Q: What chemical problem does this site pose?

A: The target, COMM domain-containing protein 7 isoform X4 from Camelidae, presents a mostly helical surface where greasy side chains lie among charged ones. A binder has to cover the former while accommodating the latter. Every structure and binding outcome here is computed, and none has been measured.

Q: The target sequence is: MGRLHCTQDPVPEAVGGDMQQLNQLGAQQFSALTEVLFHFLTEPKEVEKFLAQLSEFAATNQISLGPLRSIVKSLLLVPNGALKKSLTAEQVRADFITLGLSEEKATYFSEKWKQNAPTLARWAIGQTLMINQLIDMEWKFGVTSGSSELEKVGSIFLQVSP

The starting design, a two-helix minibinder of 66 residues, is: GPEREAEEQRMIAMVNHIAATQAGEKFRSLLLNSDDYSFQEALRMALRYQRRLRRILLRIVRRHFN

This is the structural model for those sequences.
């Protein structure tokens, strides 16, 4: 397997098979799944909506939720690394091709990536600014009162990674 | 006064937005970093995280405005 831009870690063995399963989807099925994923990536605040949309996709396309979970995990591998490393659309496309996705589907996904990249960047910046505002408020309270919730805030944010 | 109450409401809405967004990030992380959790298990964990984060952040807002 060629070198990926999105990660230096070993790729899970299931990813190759998941890409072949994705290749078997029709163009409209792949487009529908891609739309659900980008909606979630650009508006992550509605986790229940994302799961409902995946369940609807599964029912409509007669896909069991277990295989769908595997496909979704594999399909999110590249975007997750691309967000962290600010990858270009061409790098996203190249990584999907390296993983075994068809050229047609890799191209489609990369075009969606290019269209959505500014929105994804704005979400990250906006979230940081809002969190910093709350940290400043609590810092000012802690300085004047001698106690603060900053330790709890730091603790809860560190729990994000398994 | 009304101006302060409006600002508190904006901050509460901001807390809700942060907590919901971070729950989405938690859900994605659970799916990507483990094969151990079904969609429903990951959802339950993300919603519990959302409630805990919201509670902590709301205390910050309430202490500032009271």
């Amino acid at each position: 397997m060629g070198r990926l831009h999105c990660t230096q870690d070993p790729v899970p063995e299931a990813v190759g098979g998941d890409m072949q399963q994705l290749n078997q989807l029709g163009a409209q099925q792949f487009s529908a799944l891609t739309e659900v994923l980008f909606h979630f990536l650009t508006e992550p605040k509605e986790v229940e909506k994302f799961l409902a949309q995946l369940s609807e996709f599964a029912a409509t396309n007669q896909i069991s939720l277990g295989p769908l979970r595997s496909i979704v995990k594999s399909l999110l591998l590249v975007p997750n690394g691309a967000l962290k490393k600010s990858l270009t659309a061409e790098q996203v496309r190249a990584d999907f091709i390296t993983l075994g996705l068809s050229e047609e589907k890799a191209t489609y996904f990369s075009e969606k990536w290019k269209q959505n990249a500014p929105t994804l960047a704005r979400w990250a910046i906006g979230q940081t600014l809002m969190i910093n505002q709350l940290i400043d408020m609590e810092w000012k309270f802690g300085v004047t009162s001698g106690s603060s919730e900053l330790e709890k805030v730091g603790s809860i944010f560190l729990q994000v990674s398994p | 006064g009304p101006e302060r109450e409006a600002e508190e409401q904006r901050m509460i809405a901001m807390v809700n937005h942060i907590a919901a967004t971070q729950a989405g990030e938690k859900f994605r992380s659970l799916l990507l970093n483990s094969d151990d959790y079904s969609f429903q298990e990951a959802l339950r964990m993300a919603l519990r995280y959302q409630r805990r984060l919201r509670r902590i952040l709301l205390r910050i807002v309430r202490r500032h405005f009271n």

In the binder's second helix, Arg52 and Ile56 lie against the target's Ile156. Arg52 also hydrogen-bonds to Gln159, and Ile56 reaches Lys152. I'm worried that Arg52 to Phe with Ile56 to Val might wreck binding. Should I be?

A: Yes, binding is predicted to worsen, so both are dropped. The new residues still meet Ile156, but phenylalanine cannot make the hydrogen bond and the shorter valine misses Lys152. Either loss could matter.

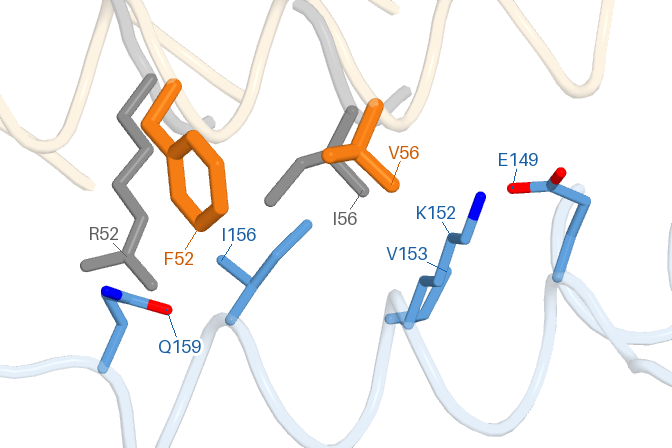
Arg52 to Phe and Ile56 to Val near Lys152, Ile156 and Gln159, with old side chains gray, new ones orange and target residues blue. Throughout, dashed lines are the polar contacts of just the one model drawn; the text counts only contacts that most of the models share.

Q: Arg28, in the first helix, grazes the target's Phe40, Leu41, Leu76, Asn80 and Leu83. If we change Arg28 to Gln, do we lose affinity?

A: No, we are predicted to gain it, and this becomes the best design so far. Glutamine brushes the same patch, apart from Leu83. A neutral side chain probably suits these largely nonpolar surroundings better than a charge.

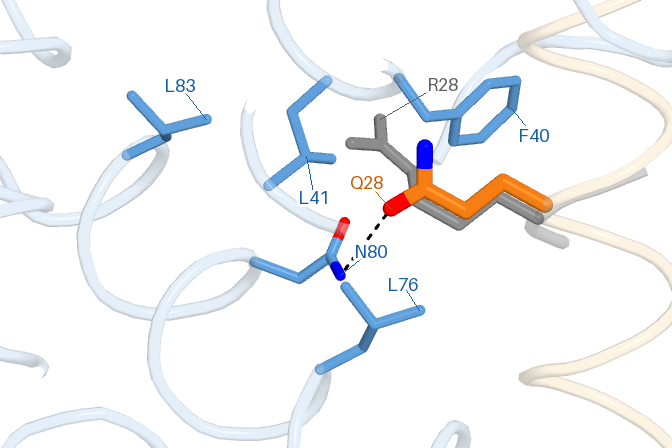
Arg28 to Gln near the target's Phe40, Leu41, Leu76 and Asn80.

Q: The binder's Lys26 rests against the target's Val160. Lys26 to His: keep or toss?

A: Either, since predicted binding is about the same; lysine stays. Histidine also rests on Val160, suggesting that this contact does not need a full positive charge.

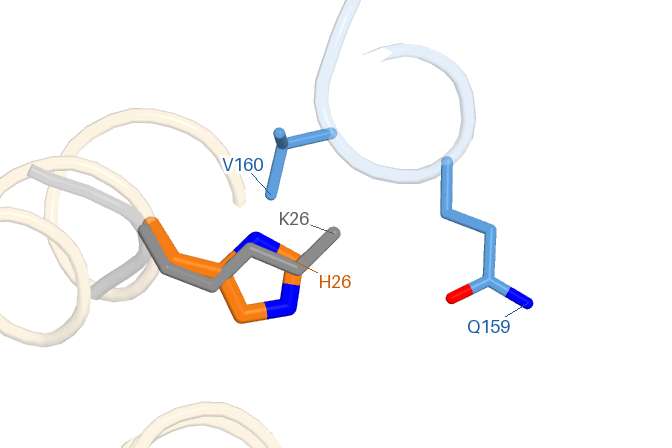
Lys26 to His beside the target's Gln159 and Val160.

Q: Gln22, in the first helix, hydrogen-bonds to the target's Gln127 and leans on Phe157. Should I worry about Gln22 to Glu?

A: Yes, predicted binding is far worse, and it is discarded. No reliable bound arrangement emerges. Glutamate has nearly glutamine's shape, so the likely trouble is a negative charge, costly to strip of water, beside a nonpolar ring.

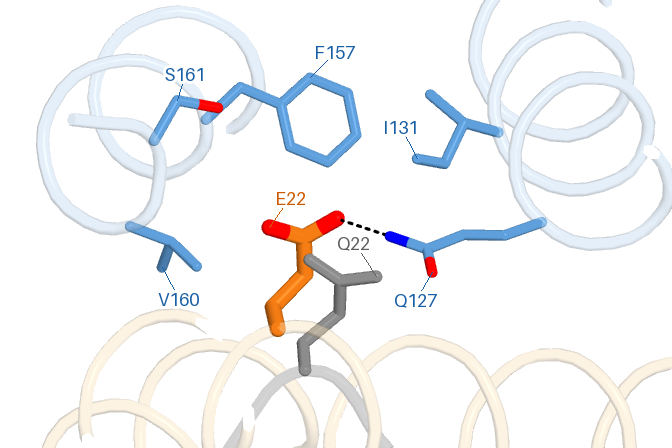
Gln22 to Glu near the target's Gln127, Ile131 and Phe157.

Q: The binder's Leu31 touches the target's Arg69, and Ser34, in the loop, hydrogen-bonds to it through the backbone. Do Leu31 to Met and Ser34 to Thr cost affinity?

A: Yes, modelled affinity falls, so neither stays. Both new residues make backbone hydrogen bonds to Arg69, but the binder's Asp35 loses its salt bridge to that arginine. The pair may disturb the loop's fit.

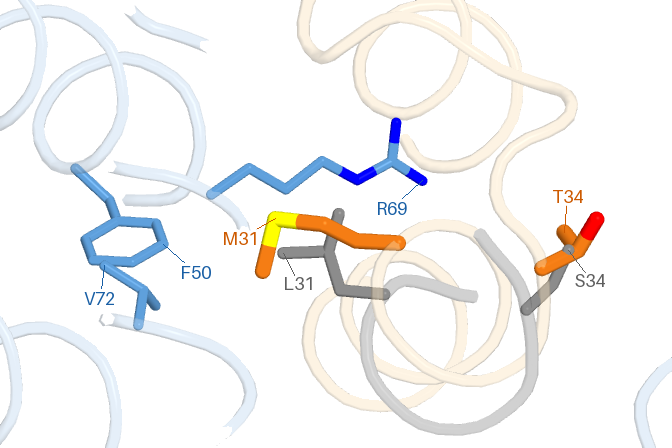
Leu31 to Met and Ser34 to Thr near the target's Phe50, Arg69 and Val72.

Q: Back to the binder's Gln22, against the target's Gln127 and Phe157. Gln22 to Met: keep or toss?

A: Toss; binding is expected to worsen. Methionine touches Phe157 and Val160 but gives up the hydrogen bond to Gln127. Extra greasy contact apparently does not make up for the amide.

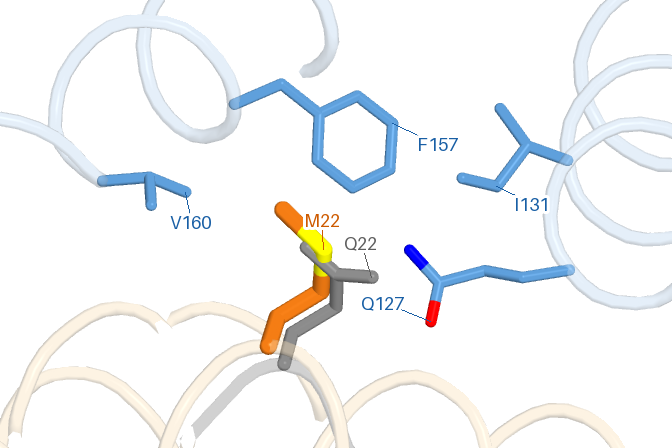
Gln22 to Met among the target's Gln127, Phe157 and Val160.

Q: In the first helix, Asn16 has no lasting target contact, and Lys26 touches the target's Val160. Might Asn16 to Glu with Lys26 to Tyr harm binding?

A: No, the prediction is that they enhance it, and both enter the best design so far. Glu16 makes no steady contact and Tyr26 only skims Gln159 and Val160, though the binder's Phe27 now reaches the target's Leu51. These contacts do not clearly explain the gain or which replacement supplies it.

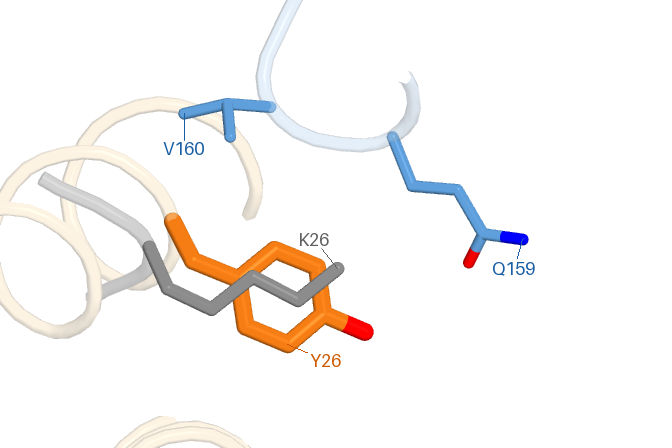
Lys26 to Tyr beside the target's Gln159 and Val160.

Q: In this design, Gln22 still sits against the target's Phe157. If we change Gln22 to Tyr, do we lose affinity?

A: Yes, predicted affinity falls, and glutamine stays. Tyrosine hydrogen-bonds to Gln127 and contacts Phe157 and Val160, so a hydrogen bond alone is not enough. Taken with glutamate and methionine, this suggests a preference for something neutral, polar and modest in size.

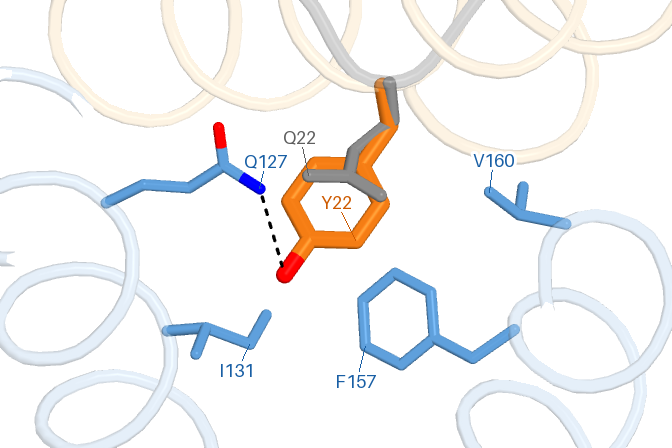
Gln22 to Tyr among the target's Gln127, Phe157 and Val160.

Q: The binder's Phe27 nestles against the target's Val47, Phe50 and Leu51. Its Arg63 forms salt bridges with Glu138 and Glu149 and touches Phe141. Phe27 to Ser with Arg63 to Gln: keep or toss?

A: Toss; predicted binding is far worse, with no dependable placement of the binder. Serine cannot fill the space of a ring, and glutamine cannot form salt bridges. Either could be responsible.

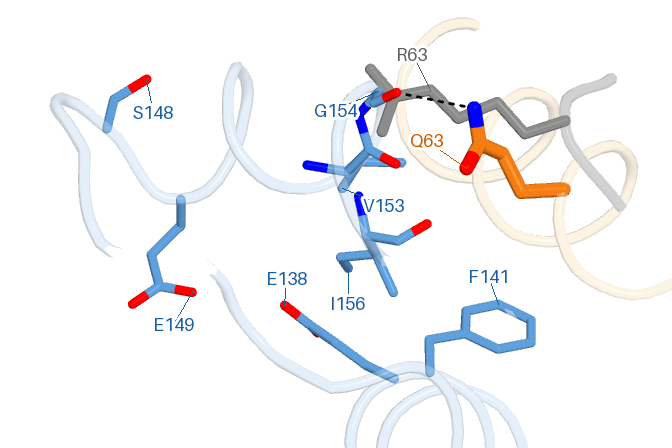
Arg63 to Gln near the target's Glu138, Phe141 and Glu149.

Q: Ser29, in the first helix, makes no steady contact with the target. Should Ser29 to Tyr worry me?

A: Yes, binding is predicted to weaken, so serine stays. Tyrosine only grazes the target's Gln159, while the binder's Phe27 loses Leu51 and its Gln28 loses a hydrogen bond to Asn80. The bulky ring may shift the helix for little return.

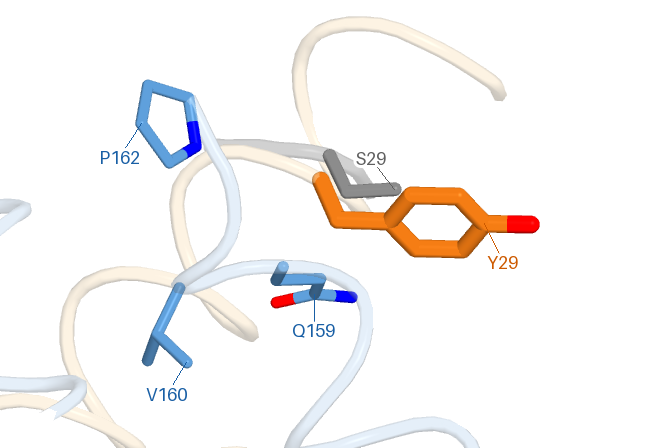
Ser29 to Tyr near the target's Gln159, Val160 and Pro162.

Q: Ala46, in the second helix, sits against the target's Val47. Do we lose affinity with Ala46 to Leu?

A: Yes, computed affinity falls sharply, and leucine is rejected. No trustworthy complex is predicted. There is probably room for a methyl group here and little more, so leucine would force the surfaces apart.

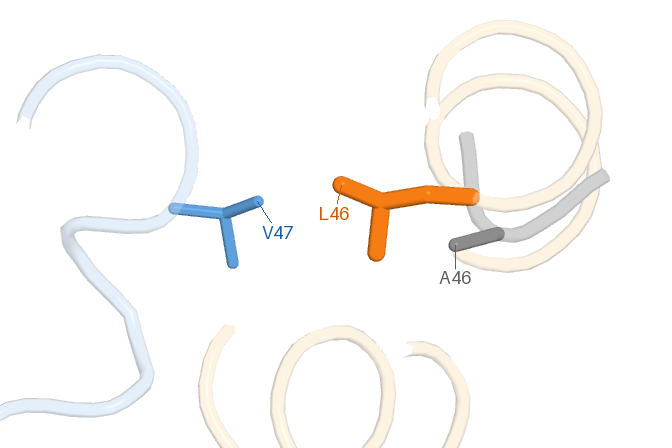
Ala46 to Leu beside the target's Val47.

Q: The binder's Arg63 pairs with the target's Glu138 and Glu149 and touches Phe141. Arg63 to Met, alone: keep or toss?

A: Toss; modelled binding worsens. Methionine makes only glancing contact with Phe141, and the salt bridges are gone. This acidic patch seems to favor a positive charge, which the earlier glutamine also lacks.

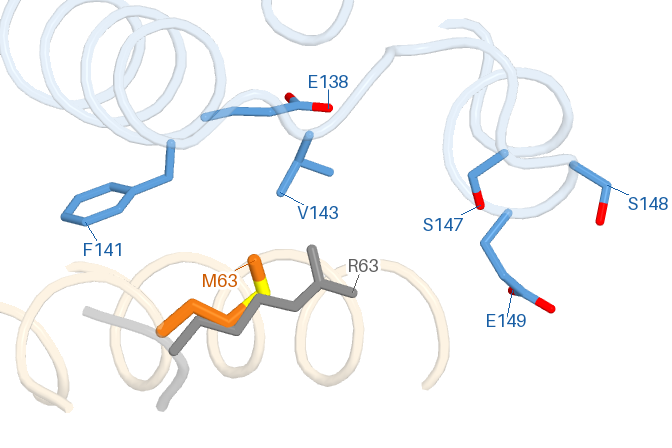
Arg63 to Met near the target's Glu138, Phe141 and Glu149.

Q: Glu25, in the first helix, lies along the target's Lys45 and forms a salt bridge with it. I'm worried Glu25 to Phe might damage binding. Should I be?

A: No, it is predicted to enhance it, giving a new best design so far. Phenylalanine settles on the target's Pro44, and the binder's His17 now hydrogen-bonds to Lys45. Covering proline with a ring plausibly pays more than a salt bridge that competes with water.

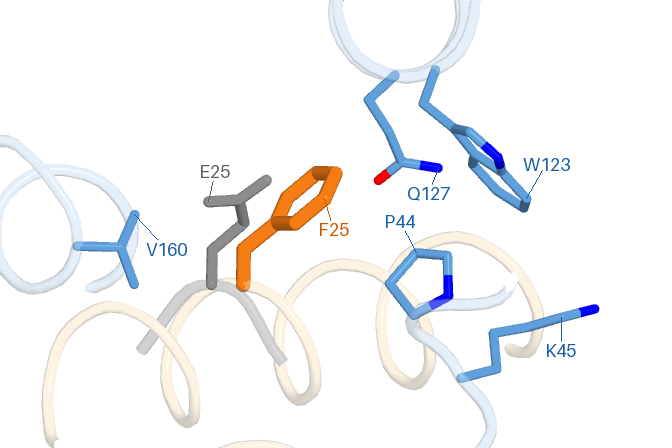
Glu25 to Phe near the target's Pro44, Lys45 and Trp123.

Q: The binder's Arg52 lies against the target's Ile156. If we change Arg52 to Lys, do we lose affinity?

A: No, predicted affinity is about level, and arginine stays. Lysine keeps the Ile156 contact and hydrogen-bonds to Gln159. Both offer a long carbon chain with a positive tip, which may make them interchangeable here.

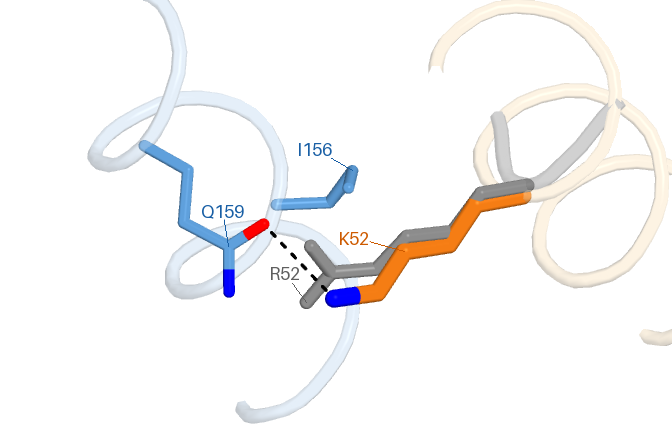
Arg52 to Lys beside the target's Ile156 and Gln159.

Q: The binder's His17 hydrogen-bonds to the target's Lys45 and touches Trp123 and Met130, while its Gln28 meets Phe40. His17 to Phe with Gln28 to Ile: keep or toss?

A: Toss; binding is predicted to be far worse. Phe17 retains Trp123 and Met130 but loses Lys45, and Ile28 still meets Phe40. The binder's Leu31 also loses its backbone hydrogen bond to Arg69. Removing polar groups may be the cost, though the two effects cannot be separated.

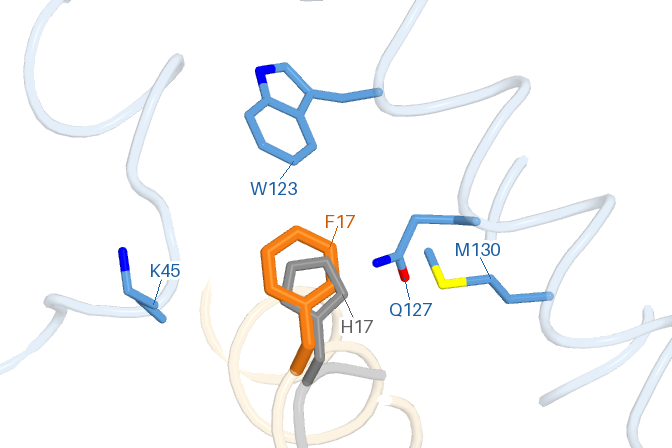
His17 to Phe near the target's Lys45, Trp123 and Met130.

Q: The binder's Phe27 contacts the target's Phe40, Val47, Phe50 and Leu51, and its His64 touches Met137. Should I worry about Phe27 to Trp with His64 to Ile?

A: Yes, predicted binding is much worse, and both are dropped. Trp27 keeps those neighbors except Leu51, while Ile64 adds Phe141. The binder's Met11 and Val15 lose contact with Gln133 and Leu134. The larger ring may tilt the first helix, but Ile64 could also be at fault.

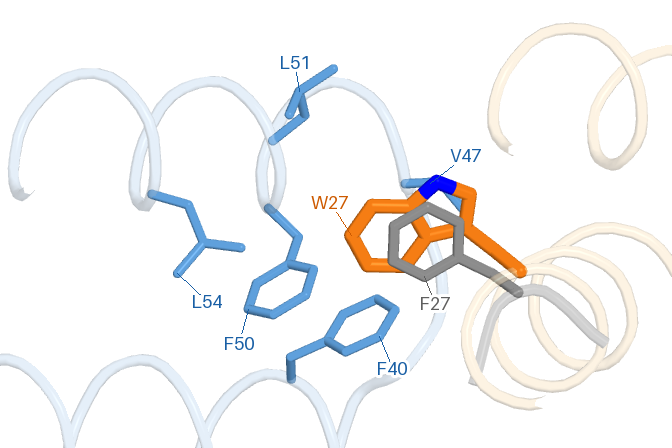
Phe27 to Trp among the target's Phe40, Val47, Phe50 and Leu51.

Q: In the first helix, Met11 touches the target's Gln133 and Met137, and Leu32 lies on Leu76 and Asn80. Do Met11 to Leu and Leu32 to Glu cost affinity?

A: Yes, a large drop is predicted, so neither stays. Leu11 keeps only Met137. Glu32 hydrogen-bonds to Asn80 but abandons Leu76. Trading nonpolar cover for a charge is a plausible cause, although it is not examined alone.

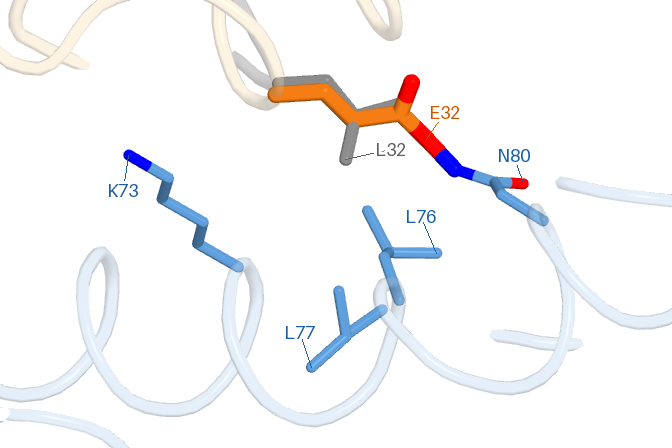
Leu32 to Glu near the target's Lys73, Leu76 and Asn80.

Q: In the second helix, Phe39 contacts the target's Leu51, Leu54, Leu68, Arg69 and Val72, while Ala42 and Gln50 have no steady partners. Phe39 to Leu, Ala42 to Leu and Gln50 to Arg: keep or toss?

A: Keep; predicted binding improves, and all three join the best design so far. Leu39 retains Leu51, Leu54 and Arg69, Leu42 brushes Arg69, and Arg50 forms a salt bridge with the target's Glu48. That charge pair may help, but the gain belongs to the set.

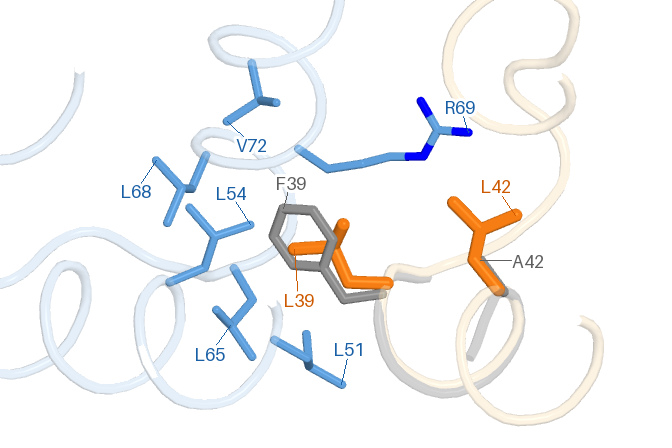
Phe39 to Leu and Ala42 to Leu near the target's Leu51, Leu54 and Arg69.

Q: The binder's Ile56 touches the target's Lys152 and Ile156. Its Arg59 pairs with Glu149 but sits near the positive Lys152. Might Ile56 to Gln with Arg59 to His hurt binding?

A: No, predicted binding is about unchanged, and the best design so far stands. Gln56 meets Glu149 instead, and His59 has no lasting contact. Relief from repulsion may offset the lost contacts.

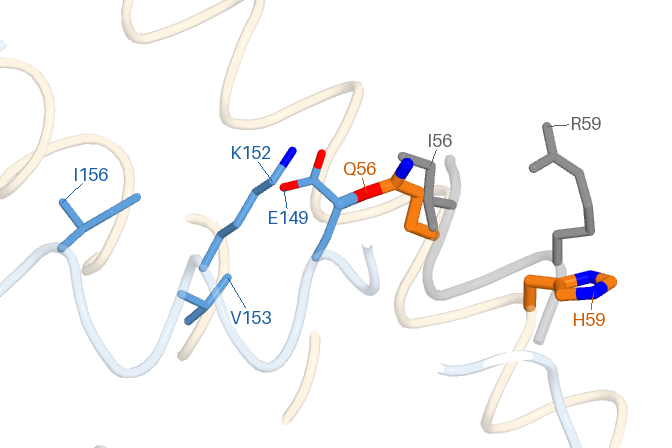
Ile56 to Gln and Arg59 to His near the target's Glu149, Lys152 and Ile156.

Q: Which design is best overall?

A: The one carrying Asn16 to Glu, Glu25 to Phe, Lys26 to Tyr, Arg28 to Gln, Phe39 to Leu, Ala42 to Leu and Gln50 to Arg. It is predicted to bind far better than the start, with a confidently modelled interface.

Its sequence is: GPEREAEEQRMIAMVEHIAATQAGFYFQSLLLNSDDYSLQELLRMALRYRRRLRRILLRIVRRHFN

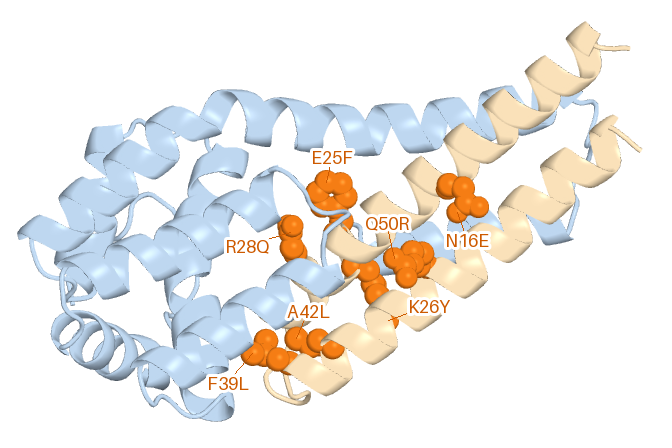
The final complex, with the target pale blue, the binder pale orange and side chains that differ from the start as orange spheres.

Q: What does this target want from a binder?

A: The predictions favor broad nonpolar cover. The binder's Phe25 meets the target's Pro44 and Trp123, Phe27 meets Phe40, Val47 and Phe50, Leu32 covers Leu76, and Leu39 covers Leu51 and Leu54. Along the second helix, the binder's Tyr49 and Leu53 lie on Ile156.

Among the binder's polar positions, they favor glutamine at 22 and 28, and arginine or lysine at 52. Arginine beats methionine at 63, though its salt bridges are absent from the final model. Arg50 pairs with the target's Glu48, and the binder's loop holds Arg69 by backbone hydrogen bonds and Lys73 through Asp35.

The predictions argue against bulk at binder positions 46 and 29, and against a negative charge at 22. Less certainly, because the evidence comes from paired replacements, they discourage resizing Phe27, charging position 32, or making both 17 and 28 nonpolar.